# Mutating a nanobody against a fungal bromodomain

An asparagine marks the pocket of a typical bromodomain, where it recognizes acetylated lysine. Our target is a bromodomain-containing protein from Favolaschia claudopus, possibly just one domain of it, and our binder is a nanobody. Every complex here is a model, and every binding outcome is predicted rather than measured.

The target sequence: MDMGQWLFCSATILKLKKQNFAYPFLRPVDYVMLCLPQYPSIVRNPMDLSTIERKLESSNPEHLDSNPDHPRYLNVDEYIADVRLMVNNCLLFNGPENPVSGMAKRLEEAFDEEIKNIPAPGEVWRWSNCCSGSCSLTL

The starting nanobody: QVQLAESGGGLVQPGGSLRLSCSASGGRFEIFYMGWYRQAPGKQRELVASIFLTGKPETNYADSVKGRFTISRDNVEKRVYLEMNNLKPEDTAVYYCNALVGIVSYWGQGTQVTVSS

Numbering runs sequentially along each chain, without an antibody scheme, and the pocket asparagine appears to be target N94. At the start, binder I103 in CDR3 lies among target V29, L36, Y39, F93 and V100. Binder Y33, F52 and L100 gather around target Y23, while framework residues Y37 and W107 rest on target P99.

1. What happens with Y33F/T59P, which removes a hydroxyl in CDR1 and puts a proline in CDR2? Predicted affinity stays about the same, and we keep the starting design. Binder F33 holds the tyrosine's contacts with target N20 and Y23 and adds M103, while P59 gives up the threonine's faint touch on N20. The hydroxyl seems dispensable, although the two mutations could be offsetting each other.

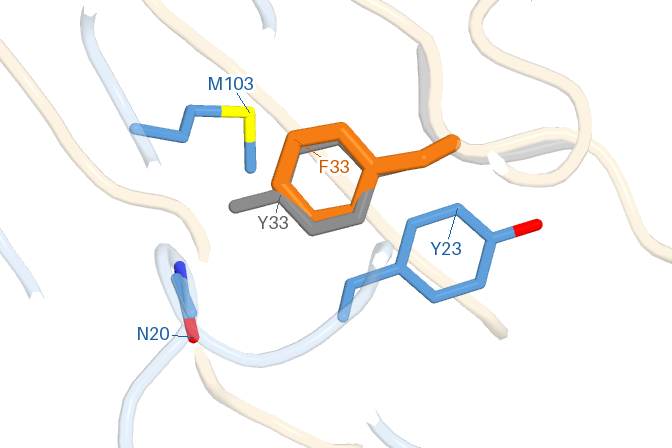
Y33F beside target N20, Y23 and M103, with the old side chain in gray, the new one in orange and target residues in blue. In every panel, a dashed line is a polar contact in that particular model; the text follows the consensus of the predictions, so the two can differ.

2. What does I103V do, shortening a CDR3 side chain by one carbon? The variant is predicted to bind more weakly and is set aside. The isoleucine sits in a hydrophobic pocket formed by target V29, L36, Y39, F93 and V100. Valine plausibly fills that space less well, but this is an inference, since the variant cannot be placed reliably on the target.

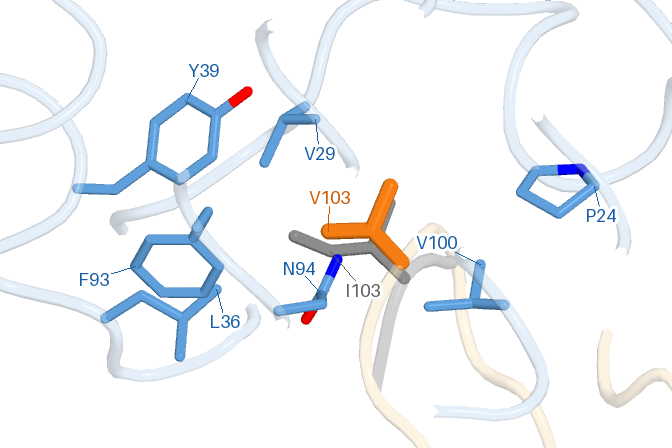
I103V among target P24, V29, L36, Y39, F93, N94 and V100.

3. Suppose we put two aromatics into CDR3 with I103Y/S105W? This pair is expected to hurt, so the starting design stands. Before the change, binder I103 occupies the pocket and S105 grazes target N98; afterward, the model settles on no trustworthy arrangement. A rigid tyrosine may be the wrong shape for the pocket, or tryptophan may crowd its edge, and we cannot separate the two.

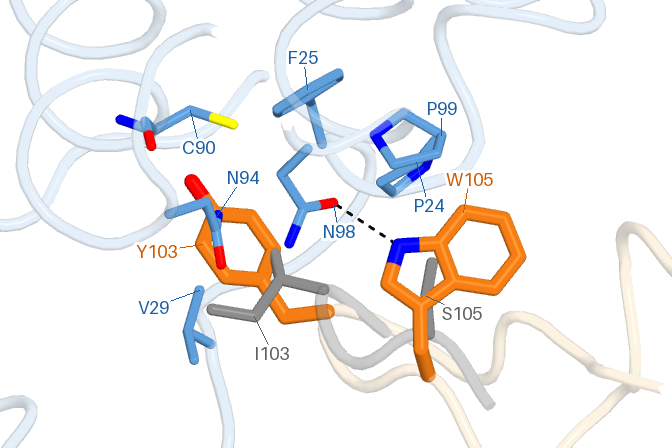
I103Y/S105W with target P24, F25, V29, C90, N94, N98 and P99.

4. How about Y33E/E58Q, which adds a negative charge to CDR1 and removes one from CDR2? Predicted affinity decreases sharply, and neither mutation is kept. Binder Y33 lies against target N20 and Y23, whereas E58 only brushes N20, and the new contacts are too uncertain to describe. Burying a carboxylate where a ring used to pack is a likely cost, though E58Q may contribute.

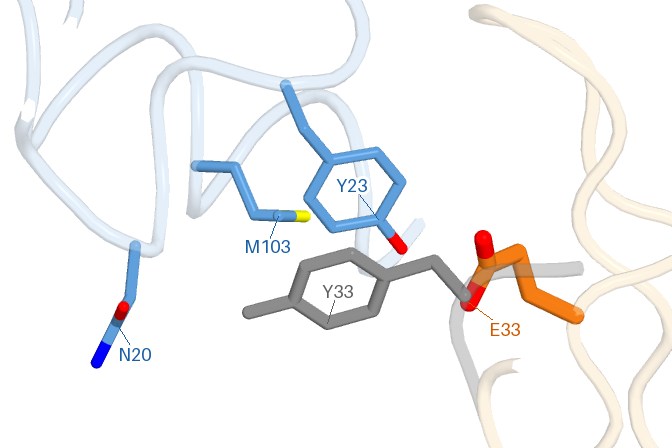
Y33E near target N20, Y23 and M103.

5. What would you expect from Y33H/S105A, with a smaller ring in CDR1 and one hydroxyl fewer in CDR3? The combination is computed to be unfavorable and is dropped. No dependable model shows what becomes of the packing on target N20 and Y23, or of the light touch on N98. Taken together, the phenylalanine, glutamate and histidine variants suggest that binder position 33 prefers a hydrophobic ring, but each carries a second mutation.

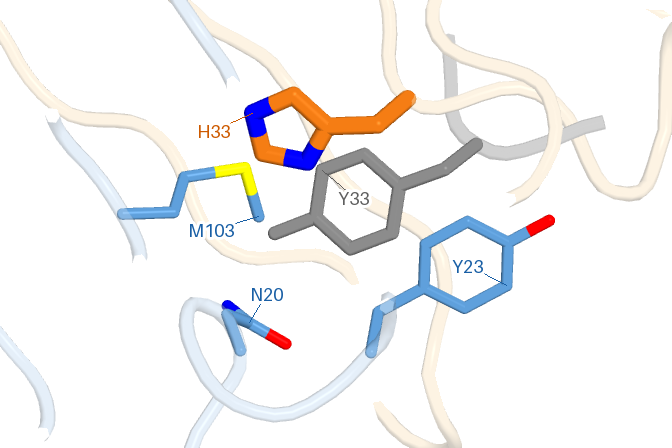
Y33H alongside target N20, Y23 and M103.

6. What comes of giving a CDR3 glycine a side chain, with G102S? The variant is predicted to bind more tightly and becomes the best design so far. The glycine makes a backbone hydrogen bond to target Y23, while the serine leans on target L34 instead, and binder I103 loses contact with target L36. A small adjustment of the loop may suit this arrangement, but the exchange of contacts does not clearly explain the gain.

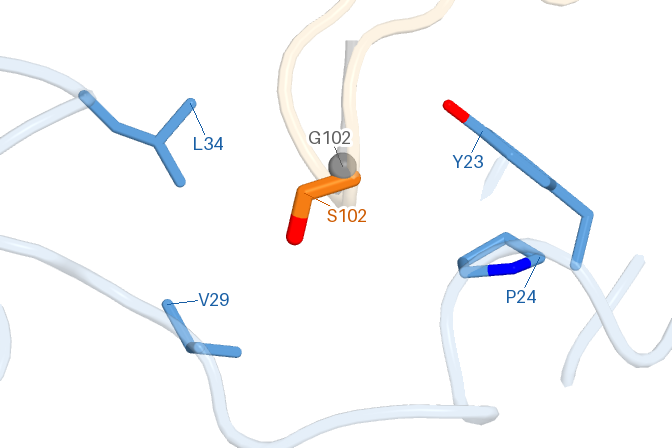
G102S with target Y23, P24, V29 and L34.

7. With S102 in place, how does F52M/V104P fare, changing CDR2 and CDR3 together? It is expected to hurt badly, and we leave it behind. Binder F52 normally meets target Y23, and V104 meets L34 and L36, but the variant has no convincing placement. Methionine lacks the flat aromatic face, and proline constrains the backbone right beside binder I103, so either could be responsible.

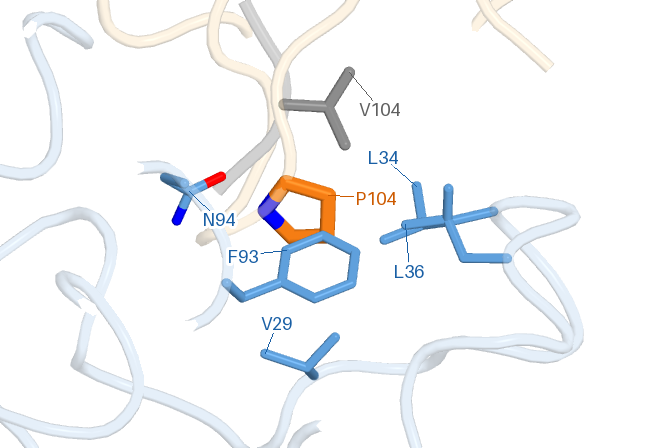
V104P near target V29, L34, L36, F93 and N94.

8. What if L100W enlarges a hydrophobic side chain near the base of CDR3? Predicted affinity decreases steeply, so the best design so far is unchanged. The binder's leucine fits against target Y23, V100 and M103, and with tryptophan the complex cannot be modeled with confidence. The double ring probably needs more room than this part of the interface offers.

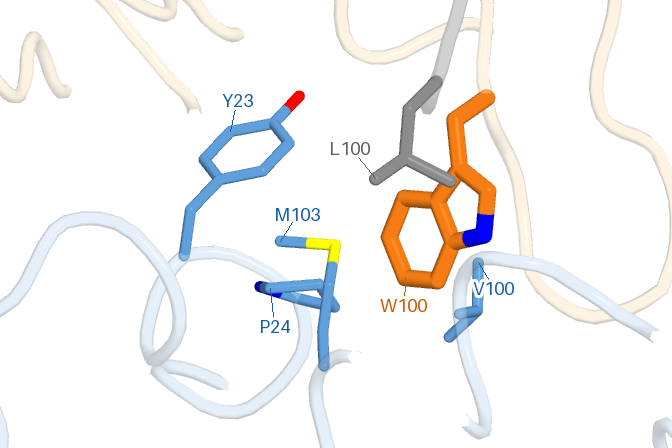
L100W beside target Y23, P24, V100 and M103.

9. And G55I, which trades a flexible CDR2 glycine for a branched side chain? This variant is predicted to bind much more tightly, and we carry it forward. Neither residue makes a lasting contact with the target, but the whole nanobody shifts. Binder F32 now packs against target Y23, P24 and M103, while binder I31 loses its backbone hydrogen bond to Y23 and binder Y33 leaves N20 and Y23. The effect appears indirect, perhaps because isoleucine restricts the shapes CDR2 can adopt.

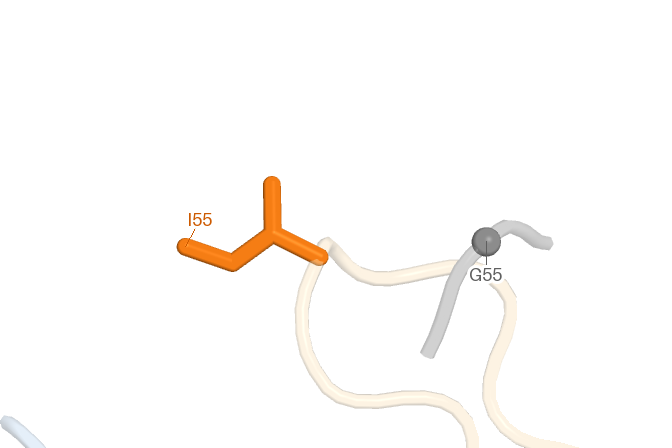
G55I with the old binder laid onto the new pose, and no target residue close enough to draw.

10. In this shifted arrangement, what follows from shrinking side chains in CDR1 and CDR3 with F29G/L100A? Predicted affinity increases, and both mutations join the best design so far. Binder position 29 goes from packing on target M33 and L34 to skimming M33, and position 100 from packing on target P99, V100 and M103 to skimming V100. Binder V104 also loses target L34. In return, binder I103 gains target P24 and Y39, and S105 forms a hydrogen bond to target N98. Less bulk may let CDR3 seat better, though neither mutation can be credited alone.

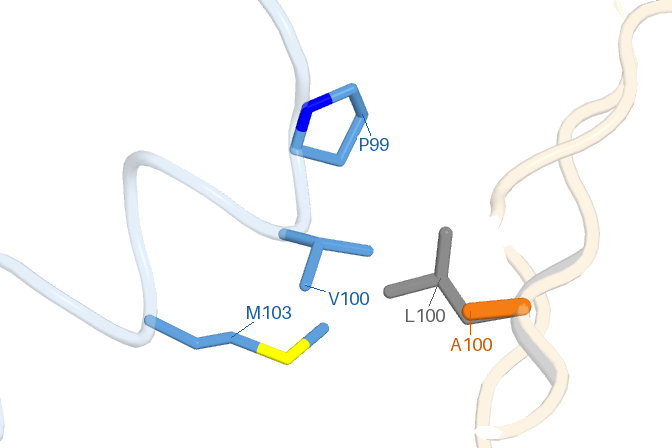
L100A with target P99, V100 and M103.

11. What is the effect of T54S, which takes a methyl group out of CDR2? Predicted binding is essentially unchanged, and the threonine stays. Both residues donate or accept a hydrogen bond with target N20 and lie against Y23, and in the variant binder I55 also reaches Y23. Since serine preserves the hydroxyl and both contacts, the methyl seems to add little.

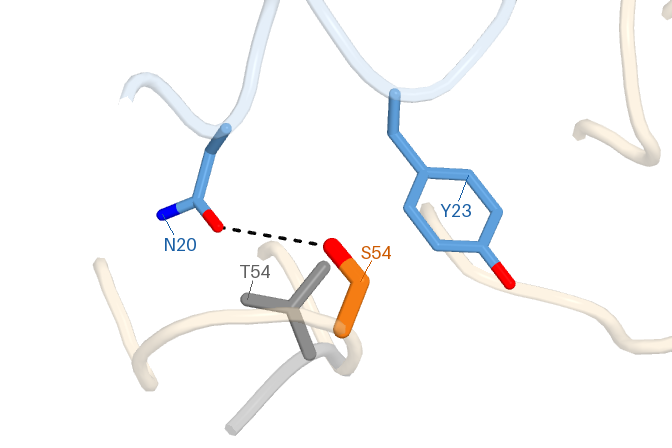
T54S next to target N20 and Y23.

12. How does the design respond to R28S, which replaces a long, positive CDR1 side chain with a short, neutral one? The mutation is computed to make little difference and is not adopted. Serine contacts target M33 as arginine does, so that contact apparently needs no charge. Elsewhere, binder V104 regains target L34 while S105 loses its hydrogen bond to target N98.

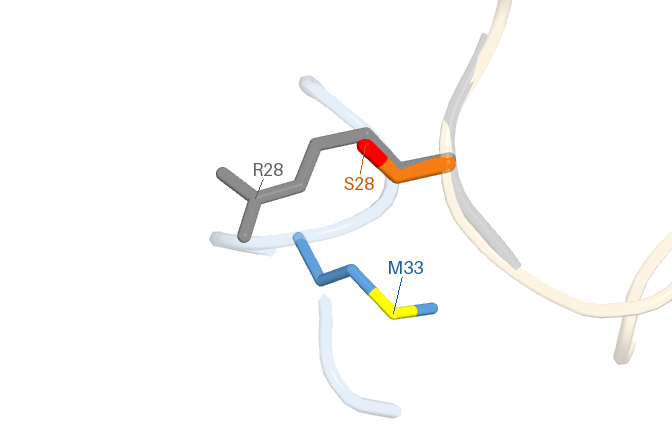
R28S beside target M33.

13. Where does F32W/F52L take us, with a larger ring in CDR1 and an aliphatic side chain in CDR2? The variant is predicted to bind far more weakly, and both phenylalanines remain. Binder W32 keeps target Y23, P24 and M103 and adds V100, but L52 holds only N20, losing F21 and M103. Binder T54 also comes off target Y23, and W107 comes off target P99 as Y33 moves onto it. The lost packing at position 52 is a reasonable suspect, although the tryptophan could also be displacing its neighbors.

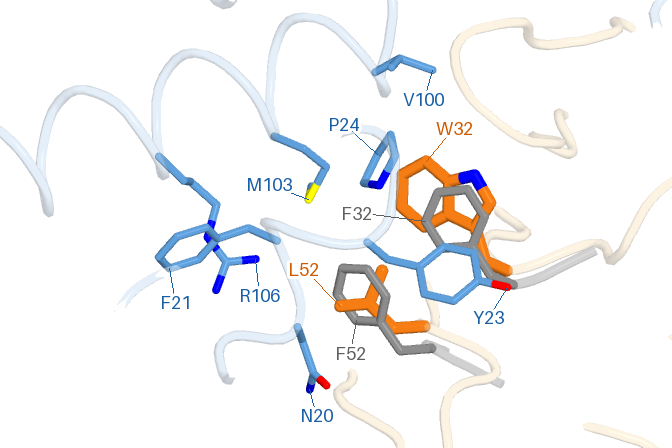
F32W/F52L among target N20, F21, Y23, P24, V100, M103 and R106.

14. What happens if S102G now restores the original CDR3 glycine? Predicted affinity holds roughly level, and we retain the serine. Its contact with target L34 gives way to glancing contacts with P24 and V100, while binder Y33 picks up target P99. The earlier advantage of serine seems to depend on its surroundings, which have since changed in both sequence and orientation.

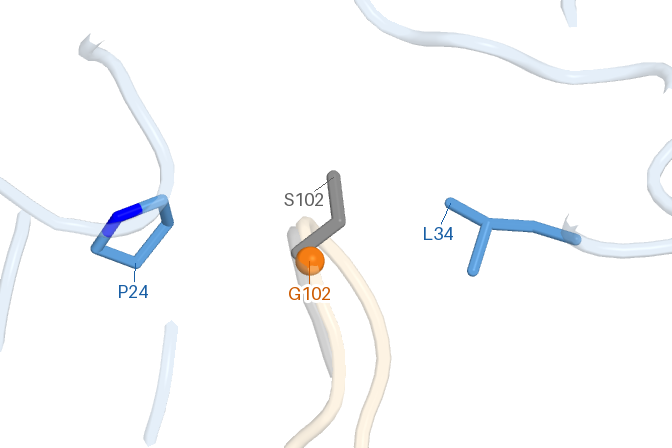
S102G with target P24 and L34.

15. What about E30Y, an aromatic in place of a CDR1 acid? It is expected neither to help nor to hurt, so the glutamate stays. Binder E30 forms a hydrogen bond with target Y23, which the new tyrosine hardly reaches. That bond may be worth little overall, as is common where water can satisfy the same groups.

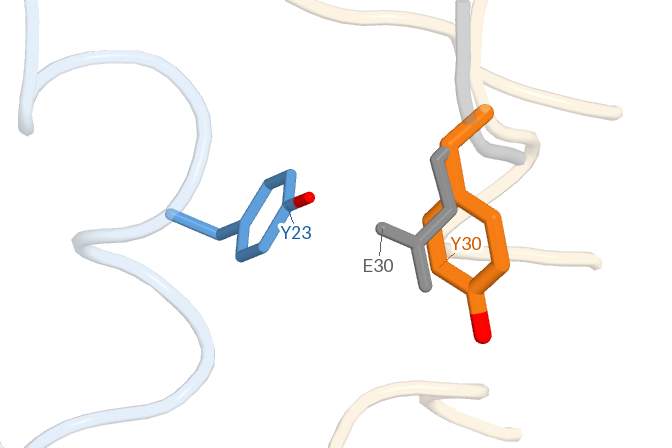
E30Y near target Y23.

16. How does S105N turn out, exchanging a CDR3 hydroxyl for an amide? The variant is predicted to bind about as well as the best design so far and is not taken up. Asparagine keeps the hydrogen bond to target N98, adds one to the backbone of V100, and packs against N98, P99 and V100. Meanwhile binder I103 loses target P24. That loss, or the cost of stripping water from the amide, may cancel the additions.

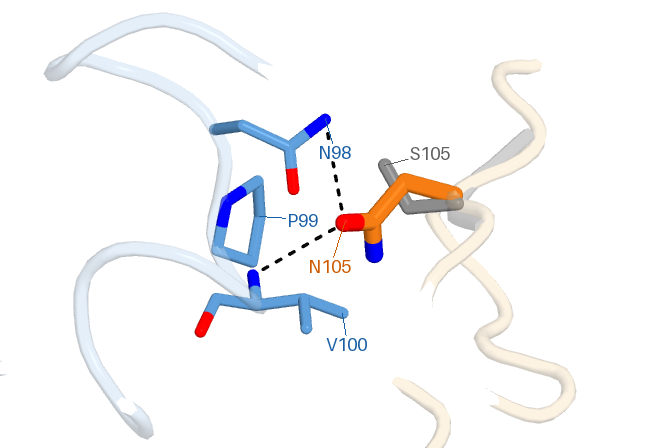
S105N alongside target N98, P99 and V100.

17. What do you predict for F52E, which puts an acid in place of a CDR2 ring? It is computed to be strongly unfavorable and is discarded. Glutamate still contacts target N20 and even forms a hydrogen bond with it, but the packing on F21 and M103 disappears, while binder Y33 gains target P99. The leucine variant loses the same two contacts, which supports the inference that this hydrophobic patch favors an aromatic cover.

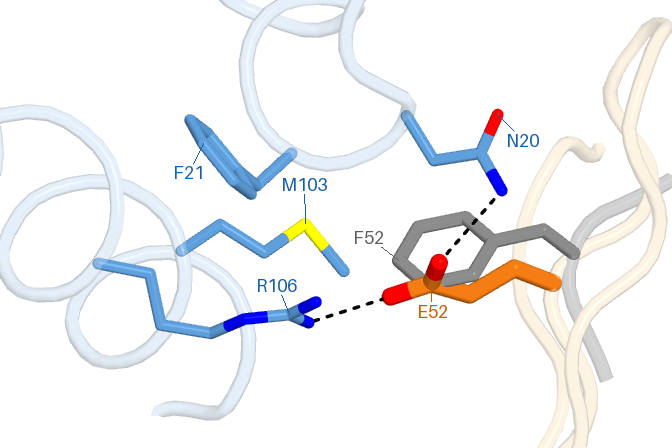
F52E with target N20, F21, M103 and R106.

18. What results from R28K/Y106K, placing lysines in CDR1 and CDR3? Predicted affinity scarcely moves, and the pair is not kept. Binder K28 only brushes target M33 and L34, where arginine rests on M33, and position 106 has no consistent contact either way. Binder I103 trades target P24, Y39 and F93 for C90, and Y33 gains target P99. The contacts do not explain why this rearrangement in the pocket costs so little.

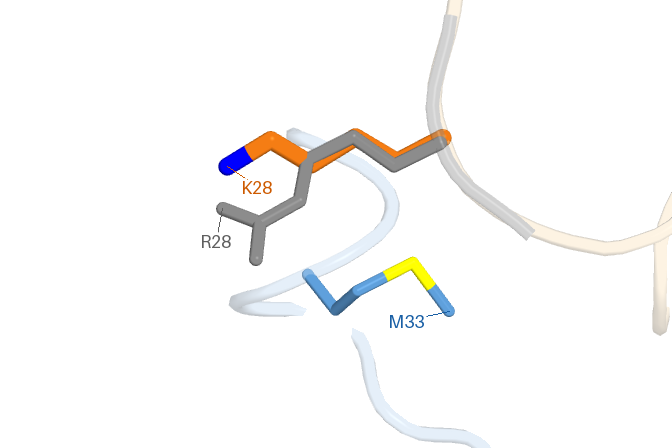
R28K beside target M33.

The best design overall carries F29G/G55I/L100A/G102S. It is predicted to bind much more tightly than the starting nanobody, and its interface is modeled with confidence.

Its sequence: QVQLAESGGGLVQPGGSLRLSCSASGGRGEIFYMGWYRQAPGKQRELVASIFLTIKPETNYADSVKGRFTISRDNVEKRVYLEMNNLKPEDTAVYYCNAAVSIVSYWGQGTQVTVSS

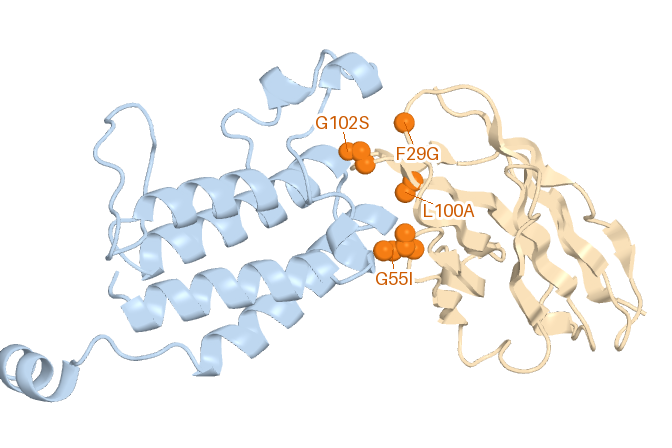
The whole final complex, with the target in pale blue, the binder in pale orange and the side chains that differ from the start as orange spheres.

So what does this target want from a binder? The predictions favor hydrophobic anchors in two places. Binder I103 fills the pocket lined by target P24, V29, Y39 and F93, with a backbone hydrogen bond to N94. Binder F32 and F52 cover the neighboring surface of target F21, Y23, P24 and M103, supported by Y33. Around these anchors, binder V104 meets target L36, and Y37 and W107 meet target P99. Polar contacts line the edge: binder T54, E58 and the backbone of K56 bond to target N20, E58 forms a salt bridge with target R106, and S105 bonds to target N98.

The predictions also favor isoleucine at binder position 55, apparently for its effect on how the nanobody sits, and small residues at 29 and 100, tested only as a pair. In the final setting they tolerate the substitutions tried at 28, 30, 54, 102, 105 and 106. They argue against shortening I103, putting an acid at 52 or putting tryptophan at 100. Less certainly, because those variants carry paired mutations, they also disfavor glutamate or histidine at 33, tyrosine at 103 and proline at 104.